Engineer: The target is ribosome-binding factor A from Polyangiaceae: MSGAVKRSSRVSERLREELSALLRGLNDPRVVGALVTRVEMPDDLQSAKVFVRRELGPGDEKDRRDLIKGLQAASGKLRREAGQALGLRYSPELRFFYDDAQEAVTRVEELLQEIKRDESGKPS

The starting design is a 90-residue minibinder: SERRRVRRMIRRQQRLLREVRKLFKSQGKEENARAVRNAARRIRALAGKSEAEFKREARRILQELKEKFKNQPQAAPYAQILNLIAQVVQ

Predicted structure:
């Protein structure tokens, strides 16, 4: 698959790495402990969906809203700095989303393990 | 018995789907929660099927649910969740 990796996927991974570093330099208390979990870009590279969570757990809904508001307030700065670091002539527009699906993935994995403990579940 | 195995598989998937529905509701994603409820209802309706038919139909229902979410920002992790739910009966 390495020879067939889309340009948008390669740029997305580089953007994820760069945004991860840039987030640590923000001074807004709302974004403390933010982690970039995934970046998605359409093939035209004009925008990027940036998924984030808190390092130390999901927090409540207010905590999640505050995180996104802080990142959106910094989005112009982050967009310019990430584009410069990656050498992009036109920086993609950044849209931030809380990665609330990771909570569900984790919870489903926990329940799957609980189900395994409760009975054997051995199909024939 | 085969009937008891299918009922057990249904209970496992119902438990997982209930948690996903609750999380969608807590996140304000009411349309997603409703879609999960509908999928859960359709899976319960498979109670009279053979084990092979149940596994095939439940996988199809979960794949249809993945298709419903495909244009949402969180489509990839939602697909991962539904794959885990499909795998609980394997």
């Amino acid at each position: 698959m390495s020879g067939a990796v889309k340009r948008s996927s390669r740029v997305s991974e580089r953007l994820r790495e760069e945004l991860s570093a840039l987030l640590r330099g923000l001074n807004d208390p709302r974004v403390v402990g933010a982690l970039v979990t995934r970046v998605e870009m359409p093939d035209d590279l004009q925008s990027a969906k940036v998924f984030v969570r808190r390092e130390l757990g999901p927090g409540d809904e207010k905590d999640r809203r505050d995180l996104i508001k802080g990142l959106q307030a910094a989005s112009g700065k982050l967009r310019r700095e990430a584009g410069q670091a990656l050498g992009l002539r036109y920086s993609p527009e950044l849209r931030f989303f809380y990665d609330d699906a990771q909570e569900a993935v984790t919870r489903v994995e926990e329940l799957l393990q609980e189900i395994k403990r409760d009975e054997s579940g051995k199909p024939s | 018995s085969e009937r008891r195995r299918v009922r057990r598989m249904i209970r496992r998937q119902q438990r997982l789907l209930r948690e996903v529905r609750k999380l969608f509701k807590s996140q304000g994603k009411e349309e997603n929660a409703r879609a999960v409820r509908n999928a859960a209802r359709r899976i319960r309706a498979l109670a009279g099927k053979s084990e092979a038919e149940f596994k095939r139909e439940a996988r199809r229902i979960l794949q249809e649910l993945k298709e419903k979410f495909k244009n949402q920002p969180q489509a990839a992790p939602y697909a991962q969740i539904l794959n885990l739910i499909a795998q609980v009966v394997q």

How does it sit?

Analyst: Its first and fourth helices lie along a target helix. Binder Leu16, Leu23, Ile81, Leu84 and Val88 cover a nonpolar stripe formed by target Ala104, Val105, Val108, Leu111, Leu112 and Ile115. Alongside, binder Arg12, Arg15 and Glu19 form salt bridges with target Glu119, Glu114 and Arg107, respectively. Every structure and binding effect here is computed, not measured.

Engineer: What does Leu16→Ile + Glu19→Ile + Gln74→Leu do to the binder?

Analyst: Computed binding goes down. The mutant cannot be placed reliably, so its contacts are unknown. It gives up the charge that pairs with target Arg107 and the amide that hydrogen-bonds to target Tyr98 and Asp100, and either loss may matter.

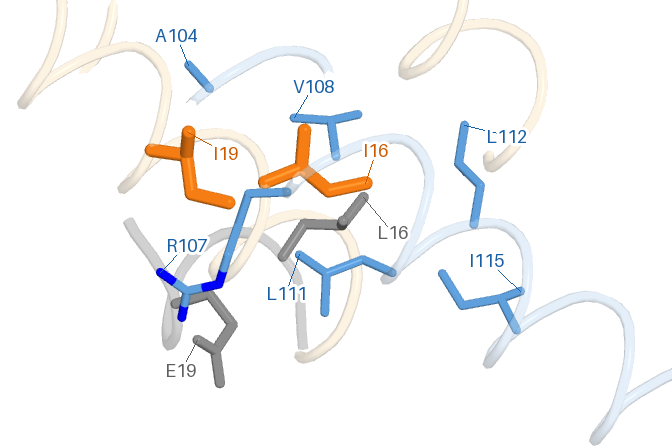
Leu16→Ile and Glu19→Ile near target Arg107, Val108 and Leu111, with old side chains gray, new ones orange and target residues blue. In every panel, a dashed line is a polar contact in that particular model; the text goes by what most predictions agree on, which may be fewer bonds.

Engineer: And Gln74→Tyr + Tyr78→Phe + Gln90→His?

Analyst: That is strongly disfavored by the calculation, with no dependable pose. Binder Tyr78 originally touches target Ala101, while Gln90 has no steady partner. A bulky ring at 74 may not fit where glutamine hydrogen-bonds.

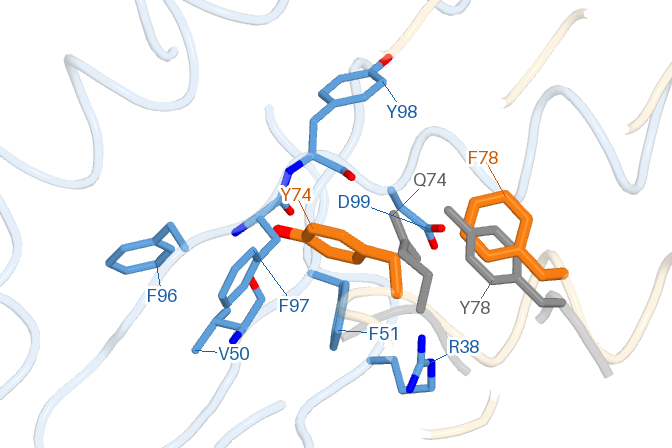
Gln74→Tyr and Tyr78→Phe, overlaid on the earlier pose, near target Arg38, Phe51 and Tyr98.

Engineer: What about Arg8→Lys + Glu19→Asp + Pro73→Ala?

Analyst: It ranks far lower, and its placement is uncertain. Aspartate keeps the charge but may be too short to reach target Arg107. Binder Pro73, which rests against target Phe97, also changes, so the blame is unclear.

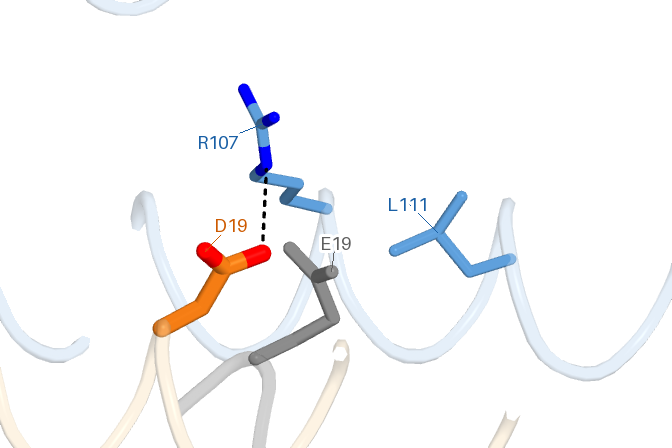
Glu19→Asp beside target Arg107 and Leu111.

Engineer: How does Ser26→Arg + Ile81→Met + Gln87→Val fare?

Analyst: Computed binding goes up, making this the running best. Binder positions 26 and 87 previously lack steady partners; now Arg26 forms a salt bridge with target Asp100 and Val87 meets target Leu112. The longer, flexible Met81 keeps target Ala104 and Val105 and reaches Val108. Fuller coverage of the stripe plausibly helps, but the pose also shifts, so no single substitution earns the credit.

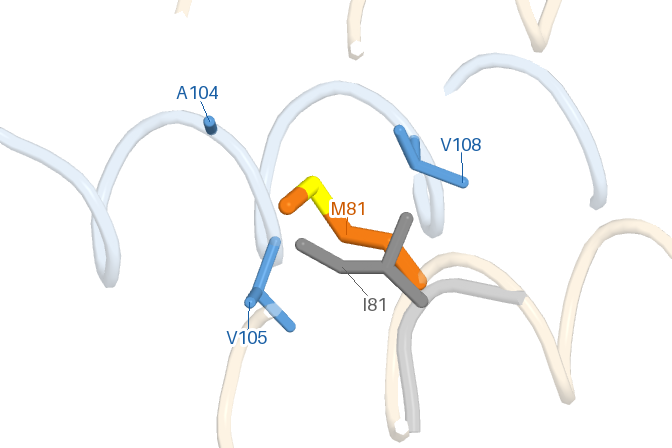
Ile81→Met by target Ala104, Val105 and Val108, with the old binder overlaid on the new pose.

Engineer: On that background, Arg26→Tyr + Val88→Ile?

Analyst: The pair is predicted to be very damaging and yields no trustworthy pose. Tyrosine cannot form the salt bridge to target Asp100, and binder Val88 only grazes target Leu112 beforehand. Added bulk at either site might be the trouble.

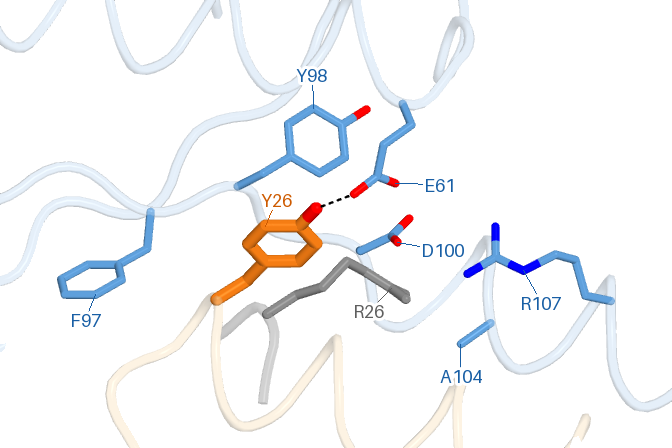
Arg26→Tyr near target Phe97, Asp100 and Arg107.

Engineer: What happens with Leu23→Phe + Gln74→Asn?

Analyst: It is strongly favored by the calculation and becomes the running best. Binder Phe23 meets the same target Asp100, Ala101 and Ala104 as leucine, and its broad ring may cover the small alanines better. Asn74 stays against target Arg38 but loses glutamine's hydrogen bonds to Arg38 and Asp99. Meanwhile, binder Gln27 gains hydrogen bonds to target Asp100 and the Tyr98 backbone.

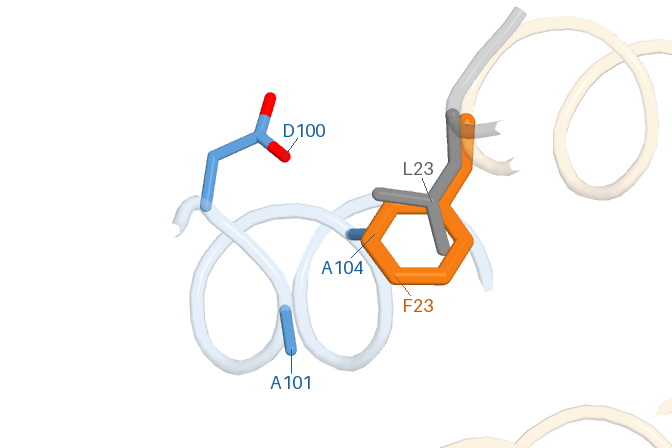
Leu23→Phe against target Asp100, Ala101 and Ala104.

Engineer: With those carried forward, Val20→Ile + Pro77→Ser?

Analyst: Computed binding falls sharply. Binder position 20 still just brushes target Val108, and 77 still touches target Ala101, so the direct contacts explain little. Losing proline's rigidity may disturb the neighboring loop, where binder Pro73 and Asn74 change partners.

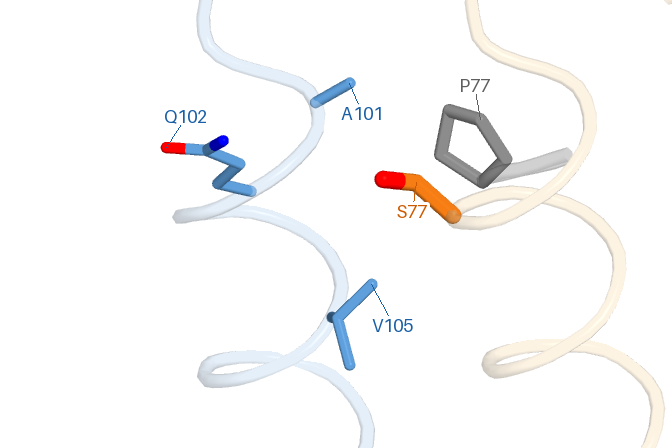
Pro77→Ser near target Ala101, Gln102 and Val105.

Engineer: And Gly28→Trp + Asn74→Arg?

Analyst: This ranks much lower, without a reliable pose. Binder Gly28 sits in a loop whose backbone hydrogen-bonds to target Lys49, and tryptophan may not fit there. Arginine at 74 would also bring positive charge toward target Arg38.

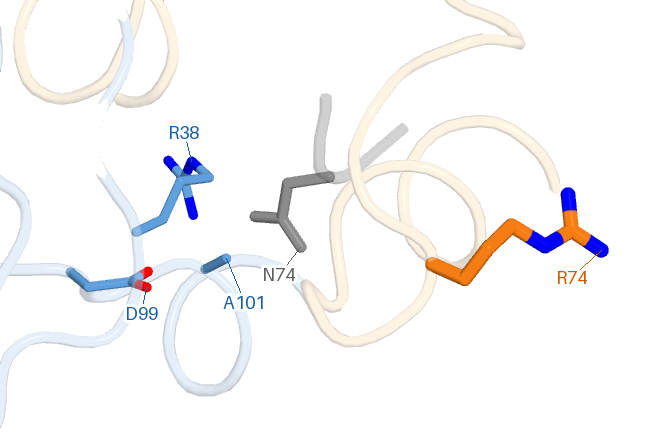
Asn74→Arg, overlaid on the earlier pose, near target Arg38, Asp99 and Ala101.

Engineer: What about Arg12→Glu + Asn74→Gln?

Analyst: It is computed to be highly unfavorable. Binder Glu12 still touches target Ile115 but puts like charge beside target Glu119, which now pairs with binder Arg8. Gln74 regains a hydrogen bond to target Arg38. Repulsion could contribute, as could undoing part of the earlier gain.

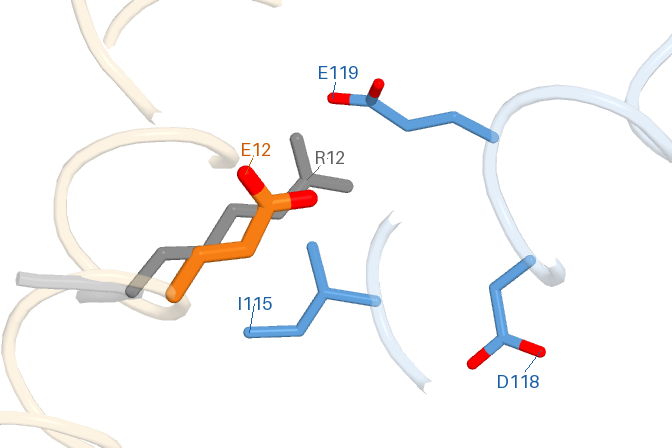
Arg12→Glu near target Ile115, Asp118 and Glu119.

Engineer: How about Phe23→His + Met81→Ser?

Analyst: Computed binding drops steeply, and the binder has no clear placement. Both original residues cover the target's nonpolar patch around Ala104. A more polar ring and a small hydroxyl side chain probably cover it poorly.

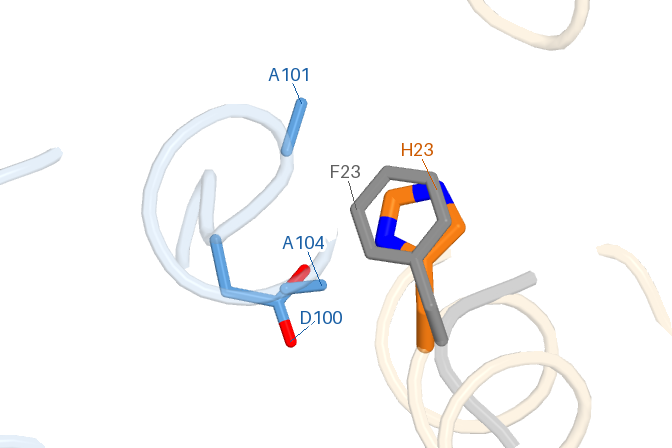
Phe23→His beside target Asp100, Ala101 and Ala104.

Engineer: What does Arg12→Gly + Arg26→Ser do?

Analyst: It is predicted to be tolerated, ranking about level with the running best, which stays. The salt bridges to target Glu119 and Asp100 vanish, while binder Arg15 and Leu16 pick up target Ile115 and Leu112, respectively. Those bridges seem dispensable, perhaps because water competes for them or the new contacts compensate.

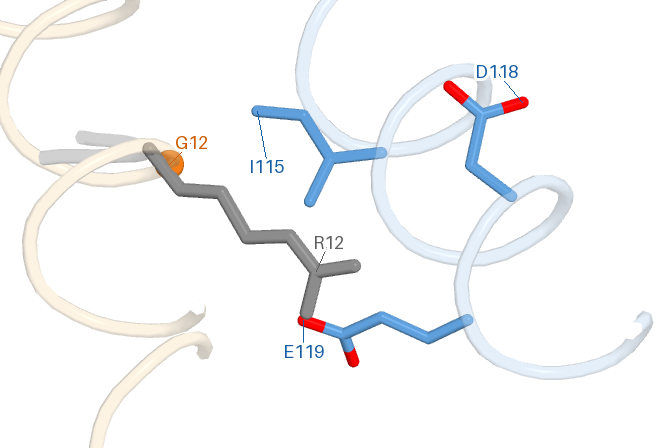
Arg12→Gly near target Ile115, Asp118 and Glu119.

Engineer: And Gln27→Asn + Lys29→Asp + Asn74→Lys?

Analyst: The calculation disfavors it heavily. The shorter binder Asn27 keeps target Phe51 and Asp100 but misses the Tyr98 backbone. Asp29 escapes lysine's closeness to target Arg38 yet loses the salt bridge to target Glu40. Lys74 leaves Arg38 and scarcely reaches Glu40. These polar contacts may depend on exact length and charge.

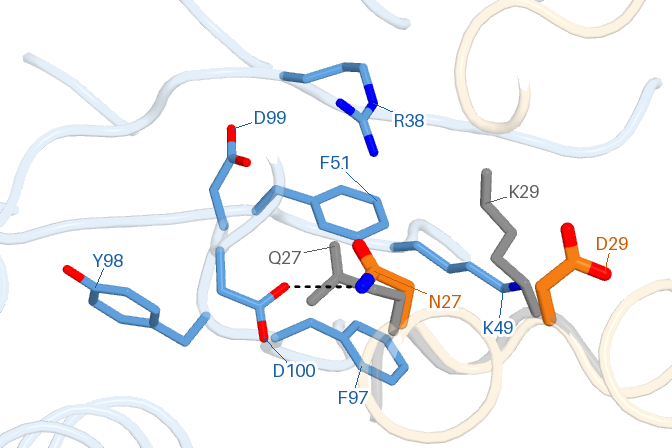
Gln27→Asn and Lys29→Asp near target Arg38, Lys49, Tyr98 and Asp100.

Engineer: What about Glu19→Ala + Met81→Phe?

Analyst: It is predicted to be severely damaging, with the pose left uncertain. Alanine cannot pair with target Arg107, and a rigid ring may not settle among target Ala104, Val105 and Val108 as methionine does.

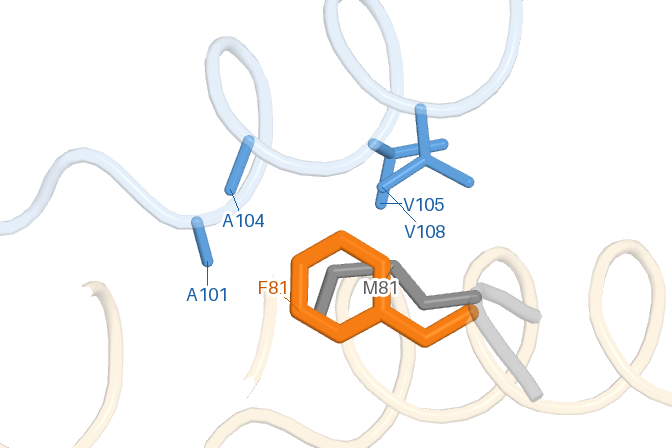
Met81→Phe, overlaid on the earlier pose, near target Ala104, Val105 and Val108.

Engineer: And Arg26→Thr + Pro77→Tyr?

Analyst: That ranks lower. Binder Tyr77 extends beyond target Ala101 to Gln102 and Val105, but Thr26 loses the bridge to target Asp100. Since serine is tolerated at 26 in an earlier mutant, I suspect the proline's replacement: binder Pro73 and Asn74 again change partners.

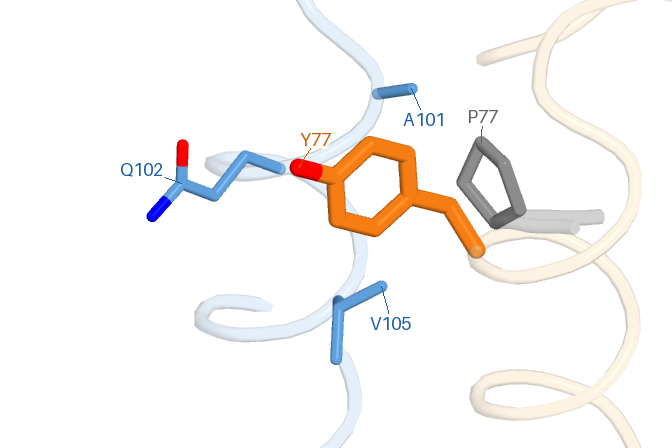
Pro77→Tyr beside target Ala101, Gln102 and Val105.

Engineer: How does Arg12→Ala + Arg26→Gln + Val87→Ile compare?

Analyst: It is computed to be unfavorable. Binder Ala12 keeps target Ile115, Ile87 keeps target Leu112, and both arginines' salt bridges go. Losing those bridges is tolerated elsewhere, so the cause may be the larger Ile87 or binder Glu19 leaving target Leu111. The contacts do not settle it.

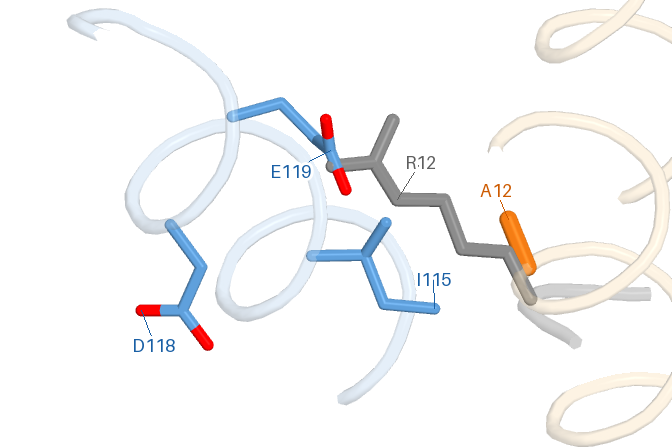
Arg12→Ala near target Ile115, Asp118 and Glu119.

Engineer: What happens with Met81→Lys + Leu84→Val?

Analyst: Computed binding goes down a long way, and no credible pose emerges. Lysine would put a charge against the target's nonpolar stripe. Valine probably lacks the reach that lets binder Leu84 span target Val108, Glu109 and Leu112.

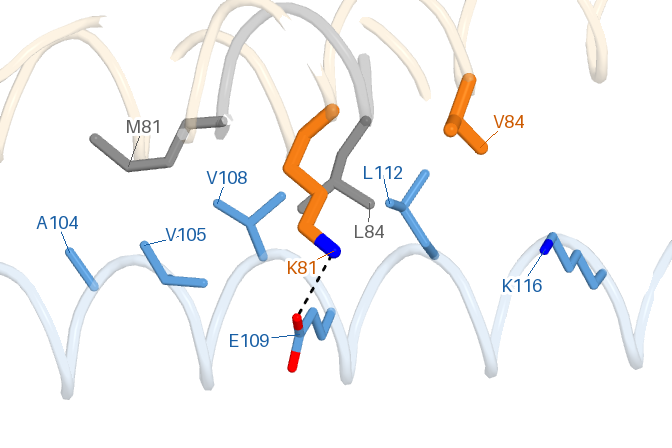
Met81→Lys and Leu84→Val near target Val105, Val108 and Leu112.

Engineer: And Arg12→Gly + Arg15→Lys + Arg26→Ser?

Analyst: Computed binding is essentially unchanged, and the running best stands. The bridge to target Glu114 now disappears along with those to Glu119 and Asp100, as binder Lys15 merely skims target Leu111 and Ile115. New contacts from binder Leu16 to target Leu112 and binder Glu19 to target Val108 may offset the losses.

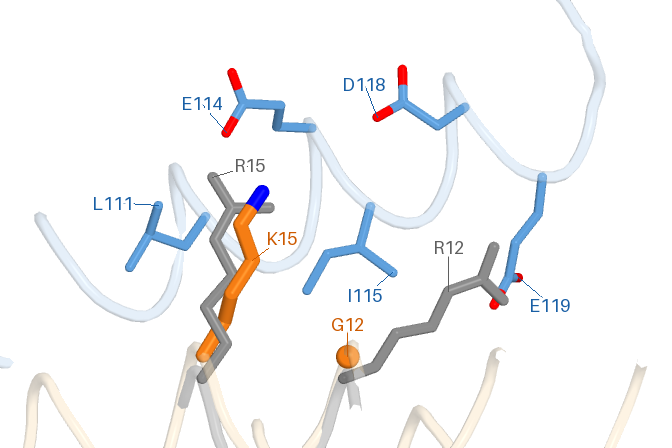
Arg12→Gly and Arg15→Lys near target Glu114, Ile115 and Glu119.

Engineer: What about Arg12→Lys + Gly28→Pro?

Analyst: It ranks far lower. Binder Lys12 preserves arginine's contacts, which points toward Pro28. Proline touches target Lys49 and Phe51, but the backbone hydrogen bond to Lys49 goes. Binder Gln27 also loses target Tyr98, and binder Lys29 loses target Glu40, suggesting a distorted loop.

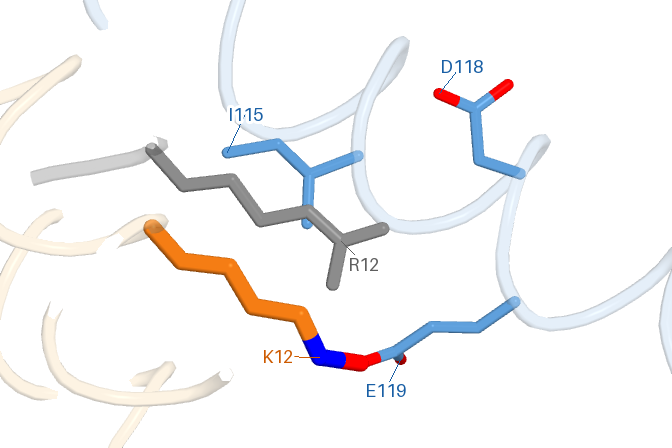
Arg12→Lys beside target Ile115, Asp118 and Glu119.

Engineer: And Gly28→Met + Ile85→Tyr?

Analyst: That is strongly disfavored by the calculation, with no convincing placement. Methionine may upset the loop at target Lys49. Binder Ile85 has only slight contact with target Val108, and tyrosine there could crowd the interface or the binder's own core.

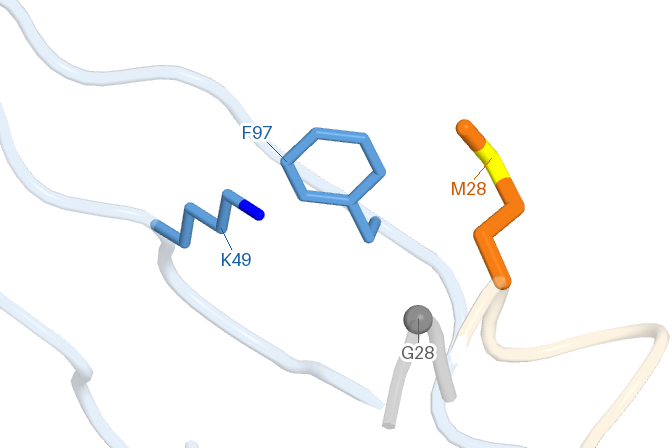
Gly28→Met near target Lys49 and Phe97.

Engineer: Which design is best overall?

Analyst: The one carrying Ser26→Arg + Ile81→Met + Gln87→Val and Leu23→Phe + Gln74→Asn. It ranks far above the start, with a confidently predicted interface: SERRRVRRMIRRQQRLLREVRKFFKRQGKEENARAVRNAARRIRALAGKSEAEFKREARRILQELKEKFKNQPNAAPYAQMLNLIAVVVQ

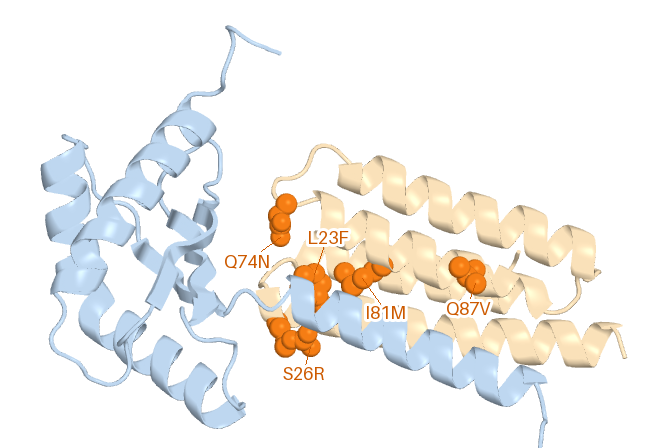
The final complex, with the target pale blue, the binder pale orange and side chains that differ from the start as orange spheres.

Engineer: So what does this target want from a binder?

Analyst: The predictions favor nonpolar coverage of the target helix from Ala101 to Ile115. On the binder, that means aromatic Phe23 over the alanines, flexible Met81 at Val105 and Val108, and aliphatic Leu16, Leu84 and Val87 further along. They also favor binder Glu19 opposite target Arg107, Gln27 reaching the target Tyr98 backbone, Lys29 by target Glu40, and compact Asn74 by target Arg38, with Gly28 and Pro77 retained, probably for backbone shape. Binder arginines 12, 15 and 26 appear optional.

Every mutant changes several residues, so these assignments are inferences. They argue against polar or charged residues over the stripe, a rigid ring at binder 81, bulky or positive residues at 74, an acid facing target Glu119, and replacing the glycine at 28.